# Mutating an antibody Fv against the KIF1B PH domain

Target, the PH domain of rat kinesin-like protein KIF1B: VVSKKGYLHFKEPLSSNWAKHFVVVRRPYVFIYNSDKDPVERGIINLSTAQVEYSEDQQAMLKTPNTFAVCTKHRGVLLQALNDKDMNDWLYAFNPLLA

Starting Fv, numbered sequentially along each chain: VH: EVQLVESGGGLVQPGGSLRLSCAASGFNFNLDTMNWVRQAPGKGLEWVGEIRSKYNDGTTHYAESVKGRFTISRDDSKNSLYLQMNSLKTEDTAVYYCARRQIKDIGEPGGGVRFGPWGQGTTVTVSS VL: DIVMTQTPLSLSVTPGQPASISCKSSQSLVDISGRTYLNWVLQKPGQSPQRLIYEVSNRDSGVPDRFSGSGSGTDFTLKISRVEAEDVGVYYCMQTYSYPTFGQGTKLEIK

Nothing was measured in the lab; every structure and outcome here was a computational prediction.

## 1. VH Arg101→Lys

The change modeled here was VH Arg101→Lys, and it appeared to enhance binding. In CDR-H3, the arginine had rested against target Val40 and formed a salt bridge with Glu41. The lysine only grazed Glu41, which paired with VH Arg52 instead. That exchange may have helped, although the contacts gave no clear explanation. This mutant became the working design.

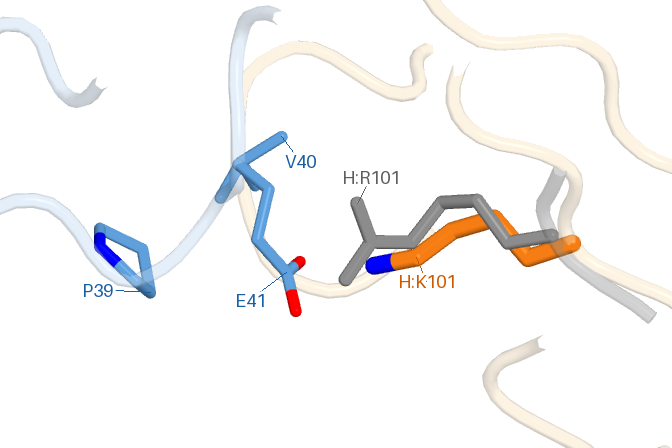
VH Arg101→Lys, with the old side chain gray, the new one orange, and target Pro39, Val40 and Glu41 blue. Here and below, any dashes link polar atoms that lie close in one sampled model; the text follows the consensus of the predictions, so the two can differ.

## 2. VL Asp31→Trp

The prediction for VL Asp31→Trp was a much worse binder. The CDR-L1 aspartate had only brushed target Asn34 and Arg42, whereas tryptophan lay against both, reached target His21 and Ile32, and hydrogen-bonded to Asn34. Across the interface, however, VH Lys104 lost its backbone hydrogen bond to target Ile44, and VH Glu108 left target His74. The bulky ring may have disturbed the wider fit, and it was dropped.

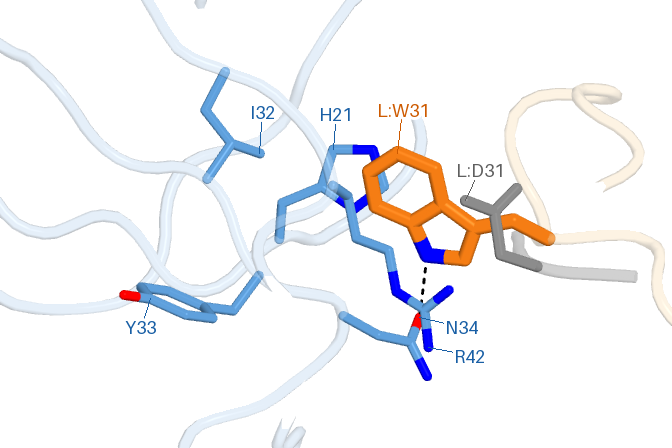
VL Asp31→Trp beside target His21, Ile32, Asn34 and Arg42.

## 3. VL Tyr97→Val

For the VL Tyr97→Val mutant, the interface was predicted to bind worse. This CDR-L3 position kept its backbone hydrogen bond to target Arg42, but valine did not reproduce the ring's packing against the arginine. A short hydrophobic side chain probably had little to offer there, so tyrosine stayed.

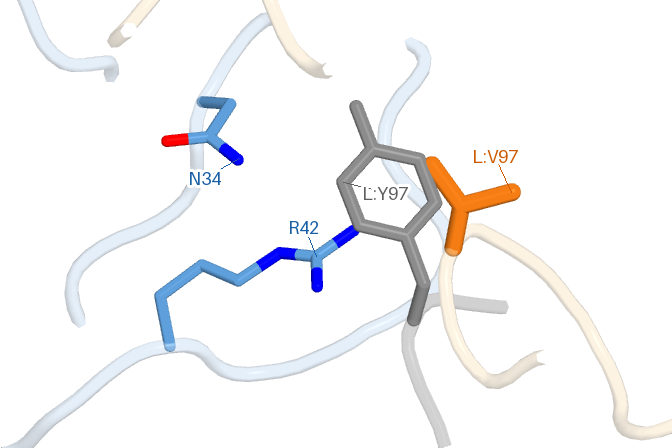
VL Tyr97→Val near target Asn34 and Arg42.

## 4. VL Ile32→Pro + VL Asp60→Ala

Modeled together, VL Ile32→Pro + VL Asp60→Ala appeared to improve binding. The CDR-L1 isoleucine had touched target His21 and Asn34, and proline retained only Asn34. VL position 60, in CDR-L2, had no consistent target contact before or after. The contacts did not explain the gain, and neither substitution could be credited alone. Both entered the working design.

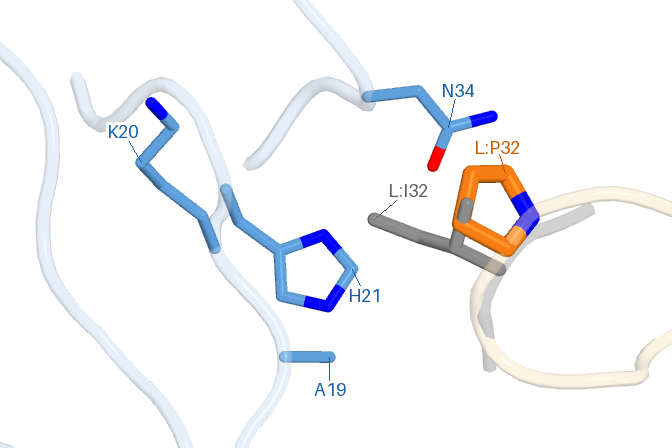
VL Ile32→Pro with target His21 and Asn34.

## 5. VH Asn56→Trp + VH Glu108→Ser

VH Asn56→Trp + VH Glu108→Ser was computed to be a far poorer binder. In CDR-H2, the asparagine had hydrogen-bonded to target Arg26, Tyr33 and Glu41 while leaning on Phe31; the CDR-H3 glutamate had lain against target His74. The mutant could not be placed reliably, so its contacts were unknown. Crowding of the asparagine's polar site was one plausible cause. Neither change was kept.

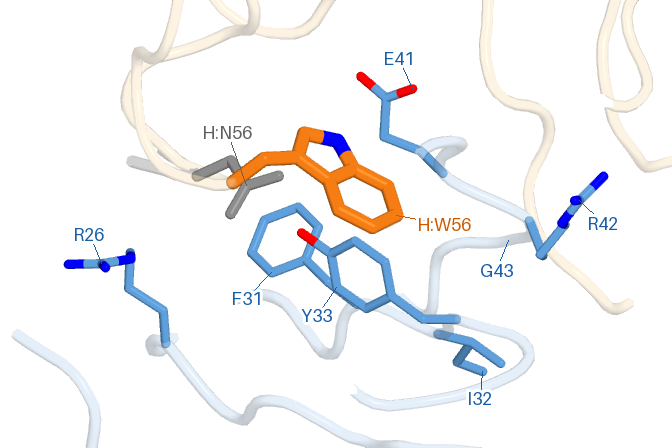
VH Asn56→Trp among target Arg26, Phe31, Tyr33 and Glu41.

## 6. VL Tyr97→Asp

With VL Tyr97→Asp, the interface was predicted to bind better. Aspartate preserved the backbone hydrogen bond to target Arg42 and added a salt bridge. VL Asp31 also gained a salt bridge to that arginine and a hydrogen bond to target Asn34. Two carboxylates around one positive side chain likely accounted for the improvement, and the substitution was carried forward.

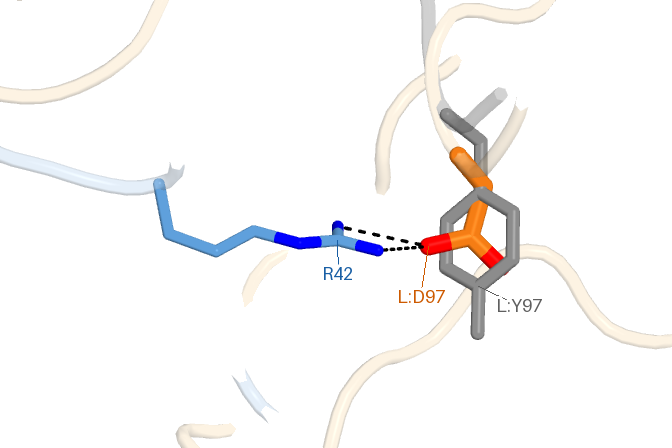
VL Tyr97→Asp next to target Arg42.

## 7. VH Gly107→Leu

What was modeled next was VH Gly107→Leu, which appeared to strengthen binding. The CDR-H3 glycine had offered only a backbone hydrogen bond to target Arg75. Leucine nestled among target Ile45, Val70, Cys71, Thr72, Arg75, Gly76 and Val77, and its backbone bonded to Thr72. Filling this partly hydrophobic patch seemingly outweighed the loss of the backbone bond between VH Lys104 and target Ile44. Leucine joined the working design.

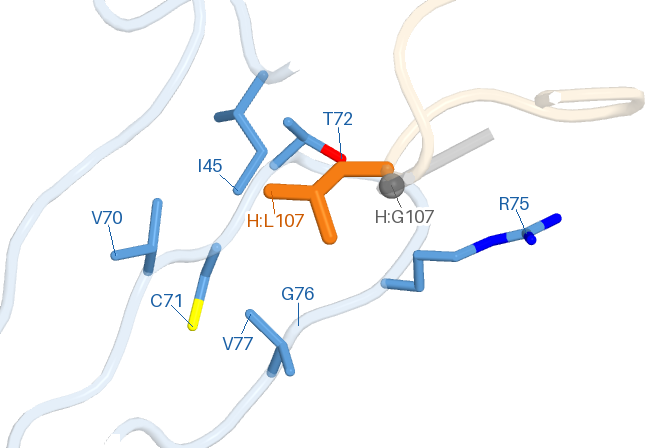
VH Gly107→Leu with target Ile45, Val70, Thr72 and Val77.

## 8. VH Arg52→His + VH Leu107→Asp

The prediction marked VH Arg52→His + VH Leu107→Asp as a weaker binder. Histidine, in CDR-H2, still touched target Glu41 but lacked the arginine's hydrogen bond to the Pro39 backbone. Aspartate hydrogen-bonded to target Thr72 and Gly76 while giving up leucine's contacts with Ile45, Val70 and Cys71. Either loss could have been responsible, and the pair was discarded.

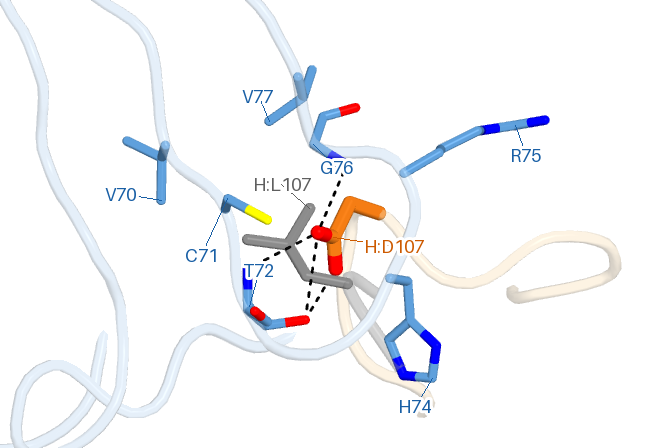
VH Leu107→Asp near target Thr72, His74, Gly76 and Val77.

## 9. VH Arg52→Val + VL Asp97→Glu

For VH Arg52→Val + VL Asp97→Glu, predicted binding was far worse. Glutamate maintained both bonds to target Arg42, but valine lost the hold on target Pro39 and Glu41. The Fv shifted, breaking hydrogen bonds from VH Thr33 to target Glu41 and from VH Asn56 to target Arg26. The losses clustered around the valine, though the longer glutamate might also have driven the shift. Neither was retained.

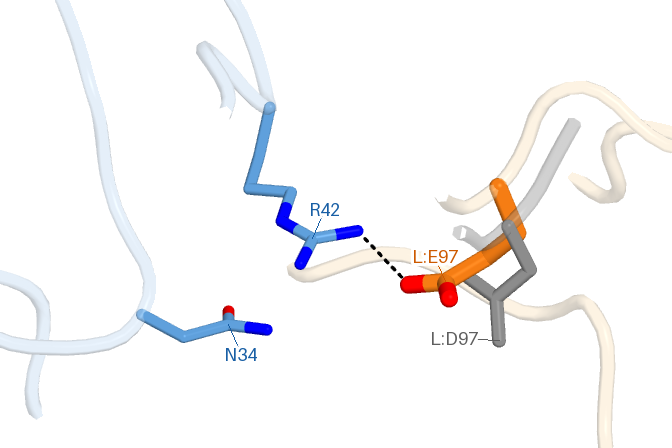
VL Asp97→Glu with target Asn34 and Arg42, the old binder superimposed on the new pose.

## 10. VH Asp105→Leu

When VH Asp105→Leu was modeled, it appeared to impair binding. This CDR-H3 aspartate had sat against target Ile45 and hydrogen-bonded to the Asn46 backbone. Leucine, whose side chain cannot make that bond, settled on target Ile44 instead. The loop seemed to have lost a polar anchor, and the working design kept aspartate.

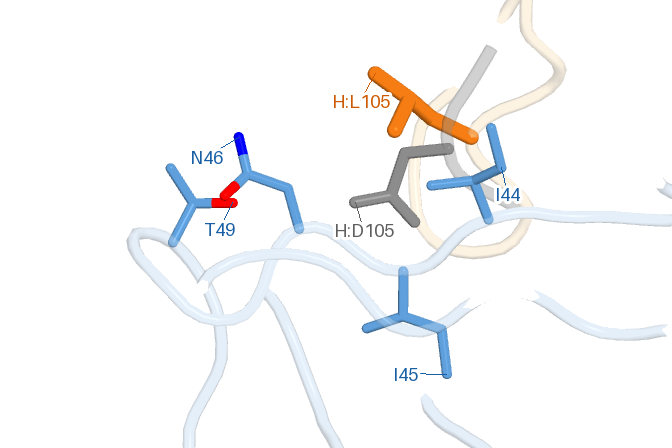
VH Asp105→Leu alongside target Ile44, Ile45 and Asn46.

## 11. VH Asp57→Glu

VH Asp57→Glu was predicted to be a roughly neutral change. The CDR-H2 aspartate had scarcely reached target Arg26, while the longer glutamate lay against it and formed a salt bridge. Meanwhile, VH Asn56 lost its backbone bond to Arg26, and VL Asp31 its salt bridge to target Arg42. Gains and losses perhaps canceled, and the substitution was not adopted.

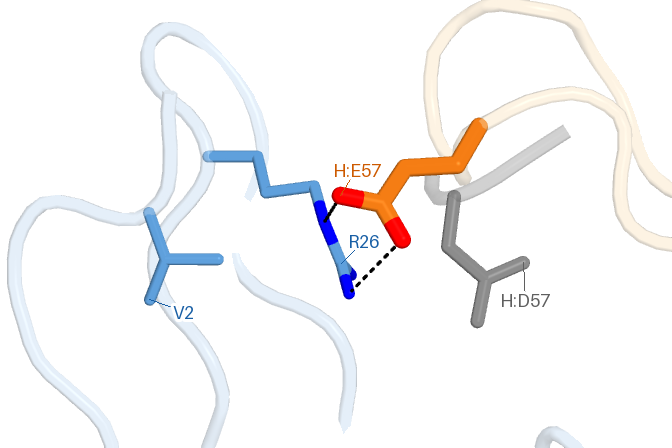
VH Asp57→Glu near target Val2 and Arg26.

## 12. VH Asp105→Asn

For the VH Asp105→Asn mutant, computed binding was much weaker. The Fv adopted a different pose, in which asparagine left target Ile45 and Asn46 for Lys11, Pro13, Arg75 and Val77. Because the amide is nearly the size of the acid, this suggested that the carboxylate itself mattered. The mutant was set aside.

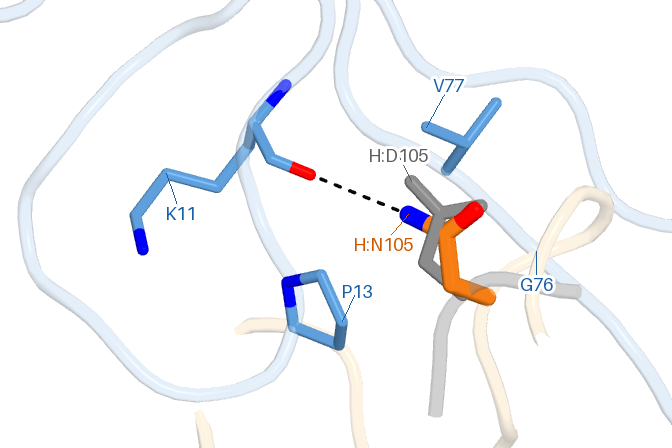
VH Asp105→Asn with target Lys11, Pro13 and Val77, the old binder overlaid on the new pose.

## 13. VH Ile103→Asp + VL Thr96→Leu

The modeled pair VH Ile103→Asp + VL Thr96→Leu appeared to impair binding severely. The CDR-H3 isoleucine had covered target Glu41, Gly43 and Ile44. Aspartate made no lasting contact, possibly repelled by Glu41, and VH Asp105 also came away from target Ile45 and Asn46. VL position 96, in CDR-L3, only skimmed the target with either residue. That pointed toward the VH substitution without isolating it, and both were dropped.

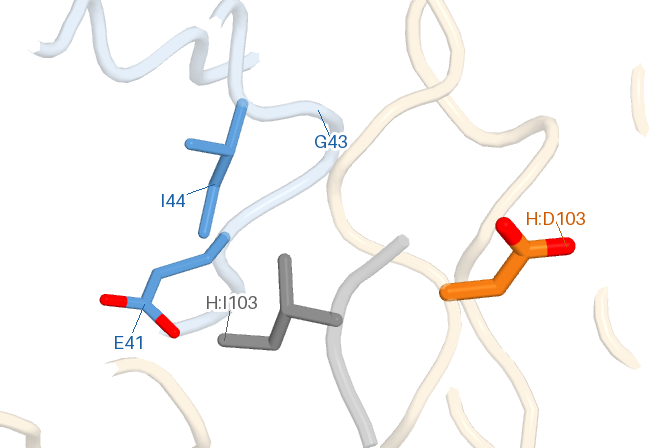
VH Ile103→Asp beside target Glu41, Gly43 and Ile44.

## 14. VH Glu108→Asn

The computed verdict on VH Glu108→Asn was a poorer binder. Glutamate had hydrogen-bonded to target His74, whereas asparagine made only glancing contact with Thr72, His74 and Arg75. The shorter, neutral side chain presumably could not sustain that bond, so glutamate remained.

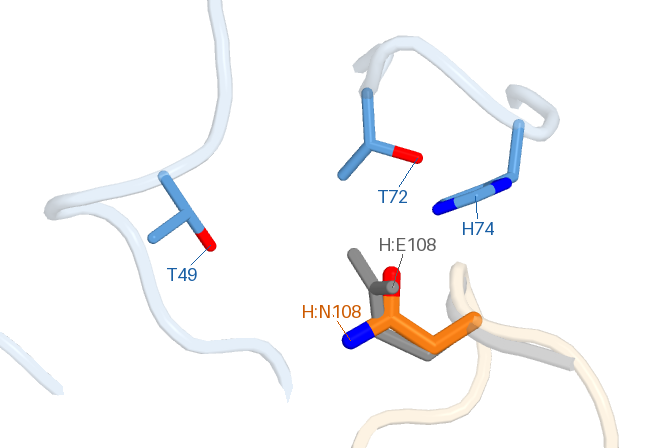
VH Glu108→Asn near target Thr72 and His74.

## 15. VH Ile103→Tyr + VL Asp97→Gln

With VH Ile103→Tyr + VL Asp97→Gln, the interface was predicted to bind about as well as before. Tyrosine kept contact with target Glu41 and Ile44, exchanged Gly43 for Phe31, and hydrogen-bonded to Glu41. Glutamine replaced the salt bridge to target Arg42 with a hydrogen bond. Both may have been tolerated, or one may have offset the other. The working design was unchanged.

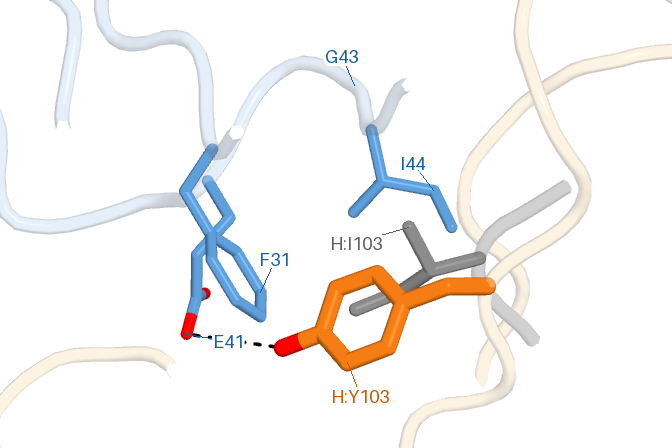
VH Ile103→Tyr with target Phe31, Glu41 and Ile44.

## 16. VH Arg52→Ile + VL Asp31→Tyr

In the model, VH Arg52→Ile + VL Asp31→Tyr appeared to weaken binding greatly. Isoleucine lost the bond to target Pro39 and hardly reached Glu41. Tyrosine lay against target Asn34 and Arg42 without the aspartate's hydrogen bond or salt bridge, and VL Arg35 came close to the like-charged target Arg75. Removing polar contacts from both chains likely did the damage. The pair was rejected.

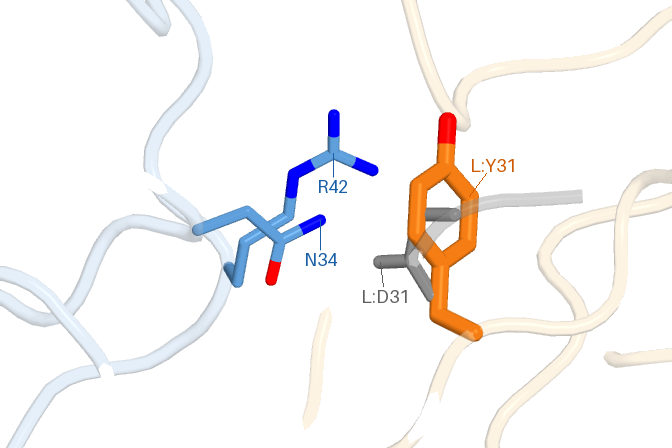
VL Asp31→Tyr beside target Asn34 and Arg42.

## 17. VH Asp105→Val

VH Asp105→Val came out of the prediction as a worse binder. Valine gave up target Ile45 and the Asn46 hydrogen bond for a faint touch on Ile44, while VH Lys104 approached the similarly positive target Arg75. As with leucine, a nonpolar side chain seemed unable to anchor the loop, and it was not kept.

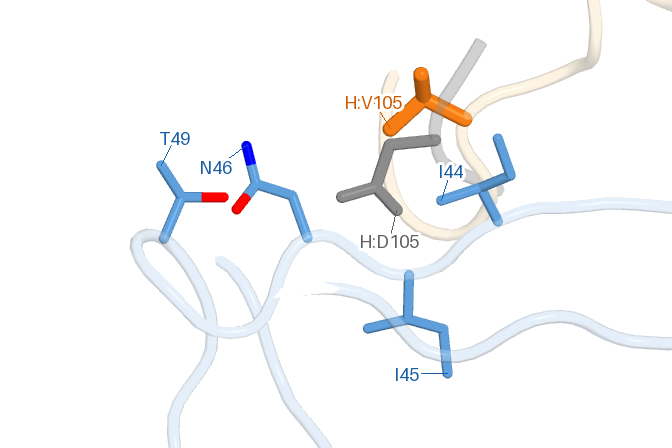
VH Asp105→Val near target Ile44, Ile45 and Asn46.

## 18. VH Ile103→Met + VH Asp105→Ile

For VH Ile103→Met + VH Asp105→Ile, the interface was predicted to bind far worse. Methionine held target Glu41 and Ile44 but not Gly43; isoleucine touched target Ile45 but could not bond to Asn46. VH Leu107 also slipped off target Ile45 and Cys71. The result was consistent with the other replacements of VH Asp105, though methionine may have contributed. Neither was carried forward.

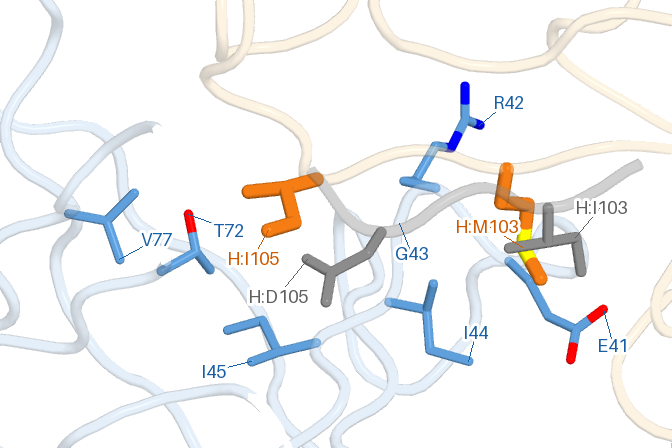
VH Ile103→Met + VH Asp105→Ile with target Glu41, Gly43, Ile44 and Ile45.

## The final design and what the target favored

The best design was mutant 7, predicted to bind far better than the starting Fv. It carried VH Arg101→Lys + VH Gly107→Leu + VL Ile32→Pro + VL Asp60→Ala + VL Tyr97→Asp, and its interface was modeled with confidence.

Final sequence: VH: EVQLVESGGGLVQPGGSLRLSCAASGFNFNLDTMNWVRQAPGKGLEWVGEIRSKYNDGTTHYAESVKGRFTISRDDSKNSLYLQMNSLKTEDTAVYYCARKQIKDILEPGGGVRFGPWGQGTTVTVSS VL: DIVMTQTPLSLSVTPGQPASISCKSSQSLVDPSGRTYLNWVLQKPGQSPQRLIYEVSNRASGVPDRFSGSGSGTDFTLKISRVEAEDVGVYYCMQTDSYPTFGQGTKLEIK

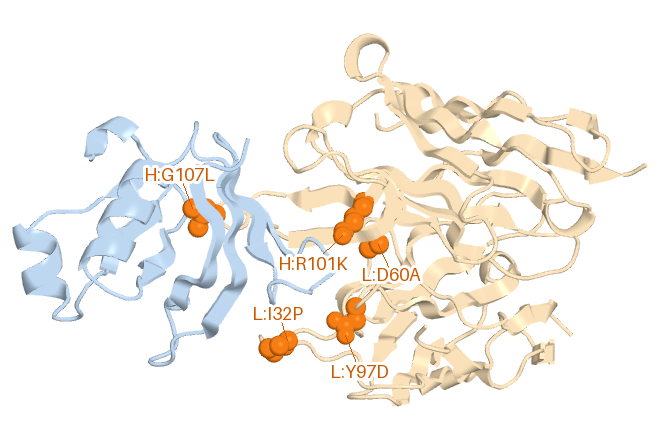
The final complex, with the target pale blue, the binder pale orange, and side chains that differ from the start as orange spheres.

The predictions favored a CDR-H3 that combined hydrophobic packing with polar anchors. VH Leu107 filled the patch around target Ile45, Val70 and Val77, VH Ile106 paired its backbone with target Ile44, and VH position 103 appeared to suit a bulky, uncharged residue. Among these, VH Asp105 bonded to the target Asn46 backbone and VH Glu108 to target His74.

Elsewhere, they favored complementary charges and hydrogen bonds. Target Arg42 was flanked by VL Asp31 and VL Asp97. Target Glu41 was surrounded by VH Thr33, Arg52, Asn56 and Lys101, the lysine forming a salt bridge in the final model. Keeping VH Arg52 and VH Asn56 looked prudent, although both were changed only in double mutants.

The predictions argued against replacing VH Asp105, even with asparagine, against asparagine at VH 108, and against a large aromatic at VL 31 or valine at VL 97. Less certainly, they also disfavored aspartate at VH 103 or 107. Added bulk was favored where it filled an open, partly hydrophobic surface and left these polar anchors in place.